The target is a Sel1 repeat protein from Eubacteriales.

Target sequence: MPRKKQSEIEMLEQEVKRGNIHALYNIGFMYLVGEDVEKDEAKAVQYFKKGCTHQDGRCMQALAMCYRYGDGVEQDESRTLYWLKAGAKIEDPGCMYHYALALLEKDDQSEEAIALMKAAAGKKNKDARTWLKQHGYQQPSLWQRLGGKRT

Starting minibinder sequence: MTLEEVSKELKKLLAQLKALDPAAAKAEGGGKISQEAKDKFAKIAAAFEEVREENVAAQSALIKKNPPIDREIYLAIAGNPFRIEKFLRVLNQ

The predicted pose of the binder on its target:
Amino acid sequence: MPRKKQSEIEMLEQEVKRGNIHALYNIGFMYLVGEDVEKDEAKAVQYFKKGCTHQDGRCMQALAMCYRYGDGVEQDESRTLYWLKAGAKIEDPGCMYHYALALLEKDDQSEEAIALMKAAAGKKNKDARTWLKQHGYQQPSLWQRLGGKRT
Amino acid sequence: MTLEEVSKELKKLLAQLKALDPAAAKAEGGGKISQEAKDKFAKIAAAFEEVREENVAAQSALIKKNPPIDREIYLAIAGNPFRIEKFLRVLNQ
Repeated sequence: MPRKKQSEIEMLEQEVKRGNIHALYNIGFMYLVGEDVEKDEAKAVQYFKKGCTHQDGRCMQALAMCYRYGDGVEQDESRTLYWLKAGAKIEDPGCMYHYALALLEKDDQSEEAIALMKAAAGKKNKDARTWLKQHGYQQPSLWQRLGGKRT
Repeated sequence: MTLEEVSKELKKLLAQLKALDPAAAKAEGGGKISQEAKDKFAKIAAAFEEVREENVAAQSALIKKNPPIDREIYLAIAGNPFRIEKFLRVLNQ
């Protein structure tokens, strides 16, 4: 019996060959955490880097976090910020959220960070929506006062 | 919730989602995911969303010079949506 579960990894690799570059994130994440395969952080990084060359925002976020935690690469906060910023520029909501947090760590009143939180929430990032609510940036809208509901 | 409690709950939810592997559940149900499995999935997904909100709150309570999000919490936050999306893909076939 093979050591790794052949069906899911092989299926995802065939999806990549068919042009579904978003499968690169799924493969990388499986190697990162050892999901159905033997854990291999260096291999995870290789898949995330490939996704980054295809401008996949989830891969940019994942690669950034590999640099933040030293998973499969030497820990490097400068490269963490580089990839989070790159993902934010292509409007990846996760990268927007995490880059905003990094800016707030340095300046808790950063106007750029607050704008990124709002942009990420507008693109349905749930953590950014929660963050804005908890910091008082989510106010009853005019339509809520006229009988509308915020969802 | 504290960050320690958040981490514990996220790991628990991840284990519950892993136990509901959609390919295995579909094979056990003769090509269909049972209503019981769908109900379990919905309950776990809702619980994940609640704990996800608690994570943001717990992280915010640490900020003025917030350290990076803990690695295990980050991976659990990423892992729950990964498995939820996998389940939804099989469910929507």

All structures and binding outcomes described here were computed, not measured.

The first variant was A57E/R71K. Binder A57 had a backbone hydrogen bond to target Q134, while binder R71 formed salt bridges with target E41 and D71, rested on Y69 and lay near the like-charged K39. Set against the starting design, the variant was predicted to be an equivalent binder, leaving the start as the incumbent. E57 only grazed Q134, and K71 kept the target's D71 and Y69 but not E41. Keeping the positive charge may have sufficed.

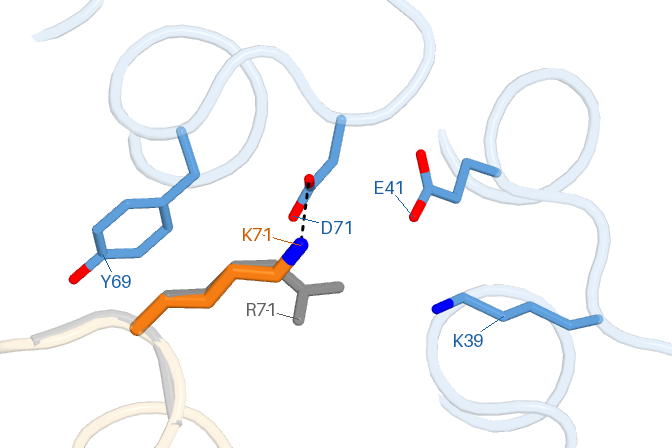
R71K with target K39, E41, Y69 and D71, showing the old side chain in gray, the new one in orange and target residues in blue. The close-ups each come from a single predicted structure, whose polar contacts are dashed; the discussion ignores those that don't recur across predictions.

D70W/A78T changed helix 4, where binder D70 brushed target Y69 and binder A78 lay against target F29. Predicted affinity fell far below the incumbent's. No reliable pose emerged, so contacts could not explain the loss, though either larger side chain might have crowded the interface.

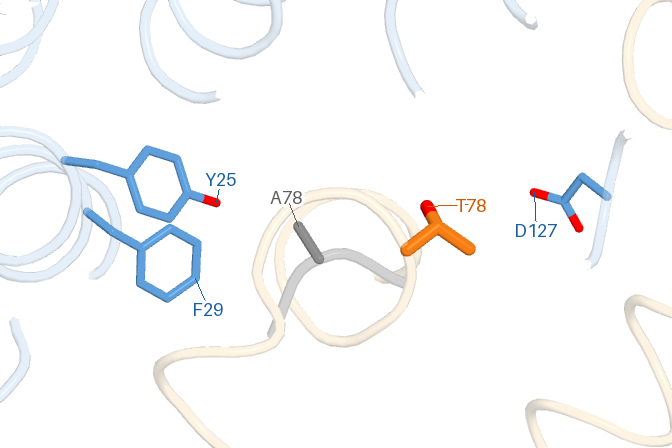
A78T with target Y25, F29 and D127.

V56T/F82T replaced two hydrophobic binder residues: V56 in helix 3, which sat against target D127, T130 and W131, and F82 in helix 4, against target N26, F29 and M30. The prediction placed it below the incumbent. T56 hydrogen-bonded to D127 but left W131, T82 scarcely reached N26, and binder E49, R52 and E53 lost their packing. The new hydrogen bond apparently could not repay the lost nonpolar contact.

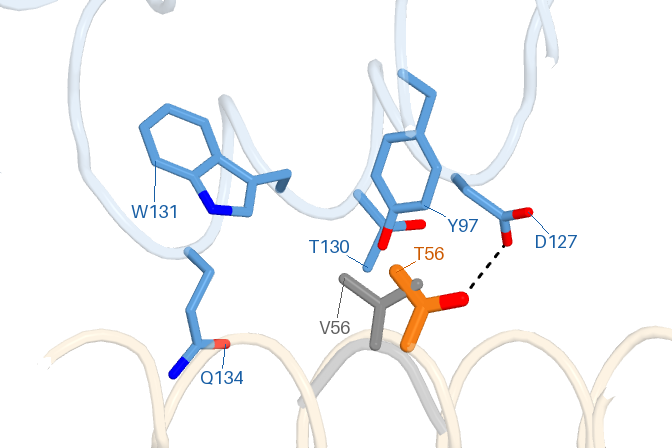
V56T with target Y97, D127, T130, W131 and Q134.

In E49M/D70E, the binder gave up E49, a helix 3 residue salt-bridged to target K126, and D70, with its light touch on target Y69. There was reason to expect weaker binding. M49 found no lasting partner, while E70 gained a salt bridge to target R68 and a hydrogen bond to Y69. The pose shifted and binder R52, E53 and V56 lost packing, suggesting that loosening helix 3 outweighed those gains.

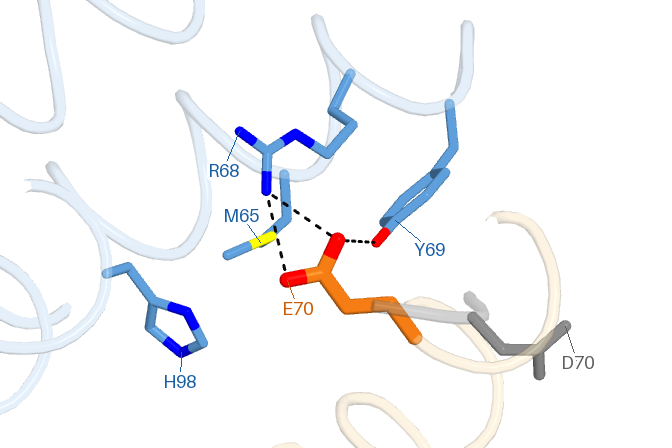
D70E with target M65, R68, Y69 and H98.

R52K/S60P altered helix 3, where binder R52 formed a salt bridge with target D127 and binder S60 skimmed target W131, Q134 and H135. The variant was modelled as a far weaker binder than the incumbent and could not be placed with confidence. Lysine preserves the charge, so helix-disrupting proline was the likelier cause, although neither substitution was tested alone.

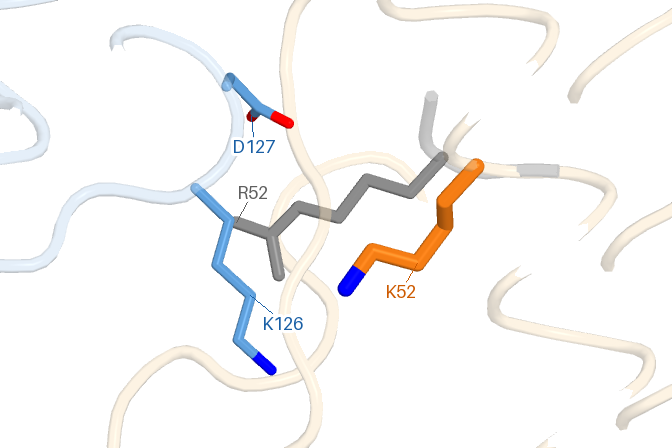
R52K with target K126 and D127, the variant laid onto the earlier design's pose.

Next came I69L/F82M. Binder I69 had a backbone hydrogen bond to target Y69, and binder F82 covered target N26, F29 and M30. Computed affinity roughly matched the incumbent's, and the pair was not kept. L69 barely met the tyrosine, and M82 retained N26 and M30. Elsewhere, binder E53 and S60 gained hydrogen bonds to target Q134 and W131, and binder I63 reached target L101. Gains and losses may have balanced.

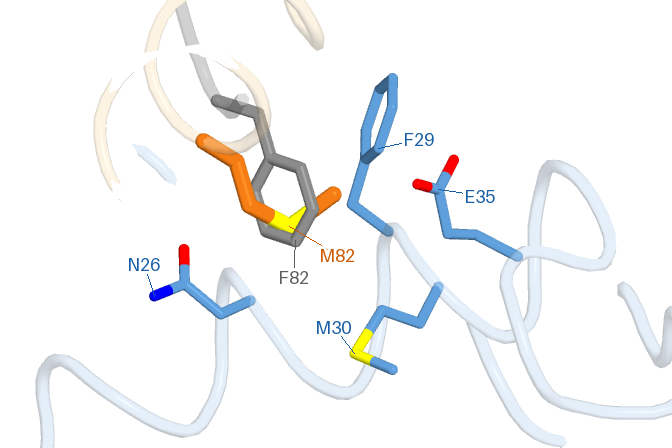
F82M with target N26, F29, M30 and E35.

P67E/Y74Q paired two helix 4 substitutions. Binder P67 had no regular partner, whereas binder Y74 hydrogen-bonded to target Q61 and nestled against M65, Y69 and H98. The prediction ranked it far below the incumbent, without a trustworthy pose. Glutamine can hydrogen-bond but lacks a broad ring, so lost packing was a plausible cause.

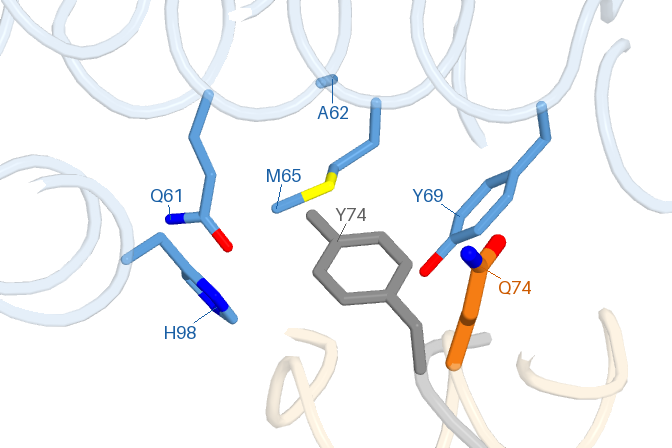
Y74Q with target Q61, A62, M65, Y69 and H98, the variant laid onto the earlier design's pose.

P68K/A78T also lay in helix 4, where binder P68 touched target R68 and binder A78 touched target F29. This pair was expected to strengthen binding, and it became the incumbent. K68 made no persistent contact, and T78 stayed on F29. Binder E53 and V56 picked up target Q134, and binder K65 formed a salt bridge with target E105, while binder I69 and Y74 let go of target Y69. The binder may have settled differently, though neither substitution could be credited alone. Since T78 was tolerated here, D70W became the main suspect in the earlier loss.

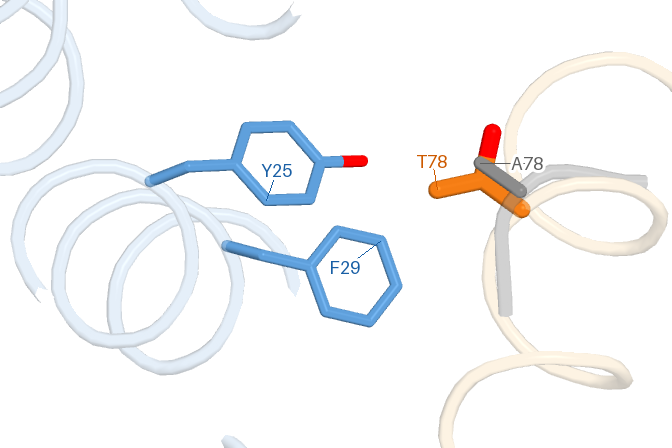
A78T with target Y25 and F29.

Y74R/F82V replaced two aromatic binder residues: Y74, on target Q61, M65 and H98, and F82, on target N26, F29, M30 and now E35. Against the new incumbent, it was predicted to be a far weaker binder. No dependable pose was found. Arginine probably suited the methionine surface poorly, and valine may have been too short to replace the ring.

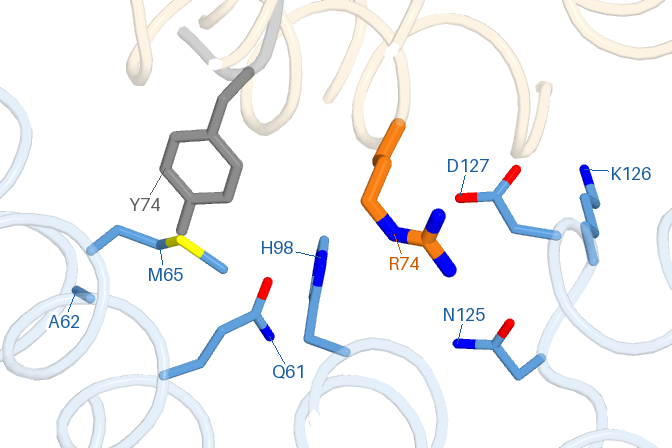
Y74R with target Q61, A62, M65, H98, N125, K126 and D127, the variant laid onto the earlier design's pose.

A25L/F82M combined binder A25, in helix 2 and without a steady target contact, with F82 and its patch of target N26, F29, M30 and E35. Predicted affinity increased, and both substitutions were carried forward. L25 also stayed off the target, while M82 packed against just N26 and F29. The contacts did not explain the gain. Flexible methionine may have fitted more easily, or leucine may have steadied the binder's fold.

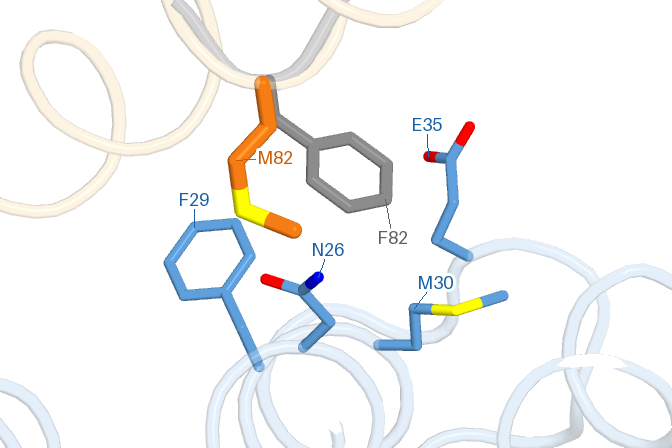
F82M with target N26, F29, M30 and E35.

In Y74S/K86N, the binder lost Y74, which engaged target Q61 and M65, and K86, which formed a salt bridge with target E8. Modelling put it far below the incumbent and left its pose uncertain. Serine could have left a cavity, and neutral asparagine could not preserve the ion pair.

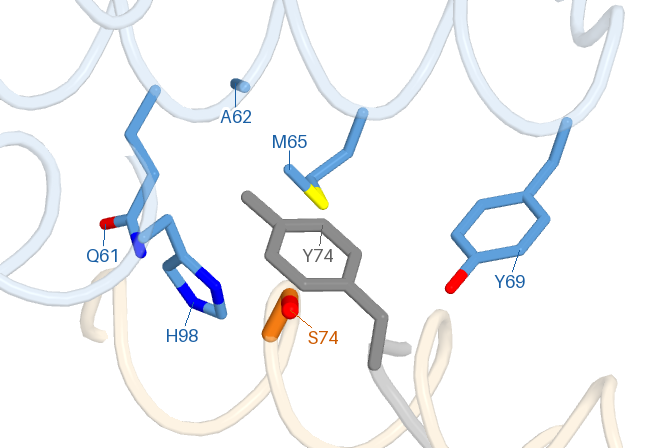
Y74S with target Q61, A62, M65, Y69 and H98.

V56K/M82T changed binder V56, seated on target D127, T130, W131 and Q134, and binder M82, on target N26 and F29. There was reason to expect far weaker binding, and no credible pose appeared. As with V56T/F82T, both hydrophobic positions had turned polar, which probably cost packing despite the acidic D127 near the new lysine.

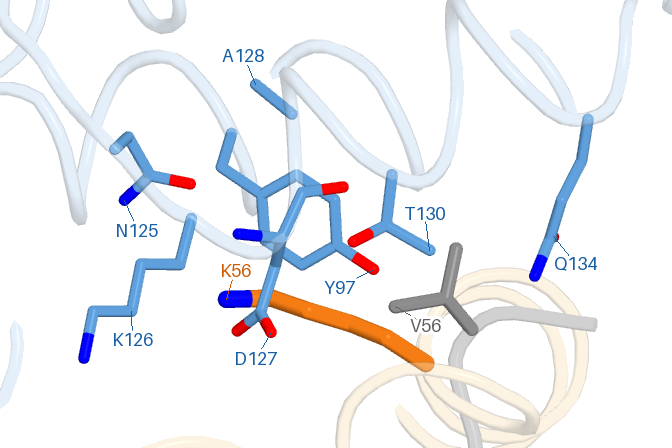
V56K with target Y97, N125, K126, D127, A128, T130 and Q134, the variant laid onto the earlier design's pose.

L62A/I69L involved binder L62, in a loop, and binder I69, in helix 4, neither then in steady contact with the target. The variant was predicted to be a stronger binder and became the incumbent. Neither new residue engaged the target, and binder Y74 lost its hydrogen bond to target Q61, so the contacts offered no explanation. An effect on the binder's own conformation was possible.

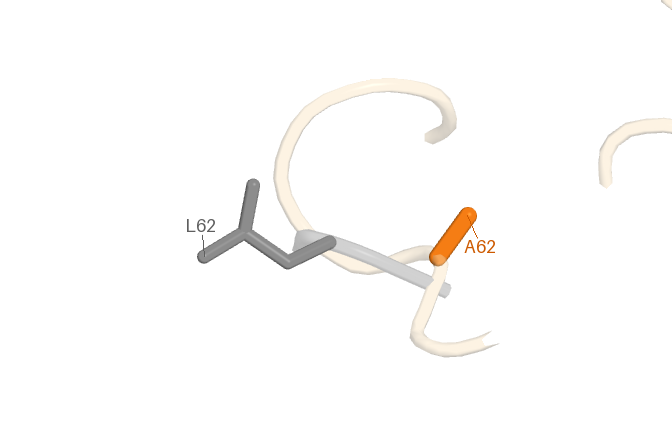
L62A, with the old binder laid onto the new pose and no target residue close enough to be drawn.

D70Y/Y74R replaced binder D70, now packed against target Y69, and binder Y74, resting on target M65. Computed affinity dropped far below the incumbent's, with no convincing pose. An aromatic residue at 70 and arginine at 74 had each appeared in an earlier large loss, so either could have been responsible.

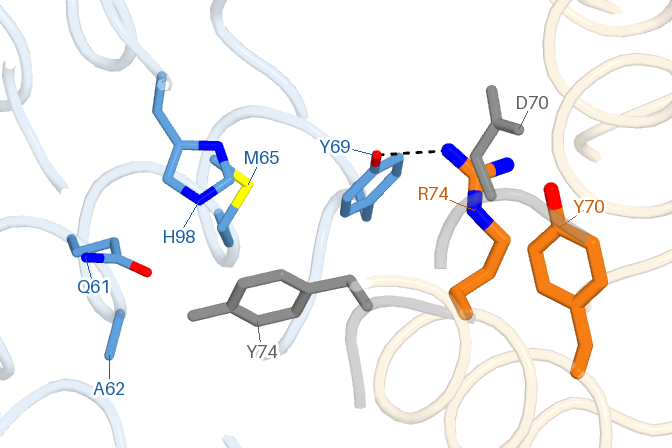
D70Y and Y74R with target Q61, A62, M65, Y69 and H98.

R71I/Y74F removed the charge of binder R71, paired with target E41 and D71, and the hydroxyl of binder Y74, which lay on target M65. The prediction placed it far below the incumbent, and the pose was unresolved. Lysine had been tolerated at 71, making the lost charge a likely cause, though the hydroxyl may also have mattered.

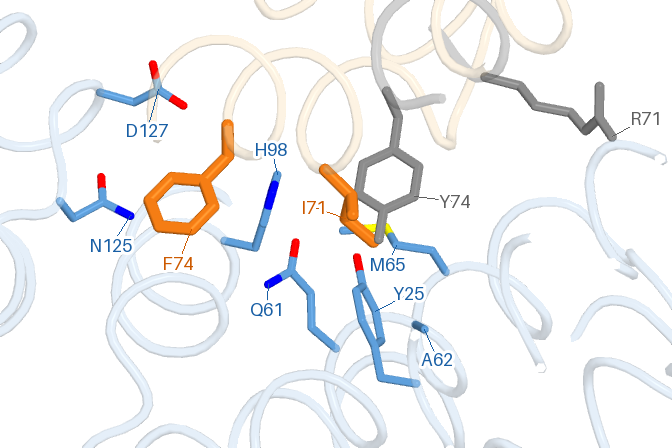
R71I and Y74F with target Y25, Q61, A62, M65, H98, N125 and D127, the variant laid onto the earlier design's pose.

The best design overall carried A25L/L62A/P68K/I69L/A78T/F82M. It was predicted to bind far more strongly than the start, with a confidently modelled interface.

Final sequence: MTLEEVSKELKKLLAQLKALDPAALKAEGGGKISQEAKDKFAKIAAAFEEVREENVAAQSAAIKKNPKLDREIYLAITGNPMRIEKFLRVLNQ

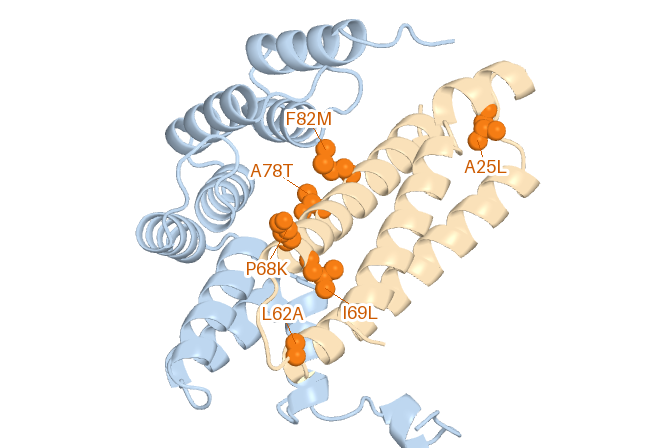
The whole final complex, with the target pale blue, the binder pale orange and side chains that differ from the start as orange spheres.

The predictions favored an interface carried by binder helices 3 and 4, although paired substitutions left each position's role an inference. On helix 3, they favored acidic E49 facing target K126, basic R52 facing target D127, and a compact hydrophobic V56 against target T130 and W131. On helix 4, they favored a positive charge at 71 near target E41 and D71, tyrosine at 74 on target M65, and a small residue at 78 and a long nonpolar one at 82 on target F29. Binder L75 covered target L32 and V33, while binder K18 and R83 paired with target E35, K65 with target E105, and K86 with target E8.

The predictions disfavored variants that replaced binder Y74, put polar residues at 56, short branched ones at 82 or aromatics at 70, removed the charges at 49, 71 or 86, or introduced proline at 60. Every predicted gain preserved the core contacts and included a new residue that stayed off the target, so positions outside the interface also deserve attention.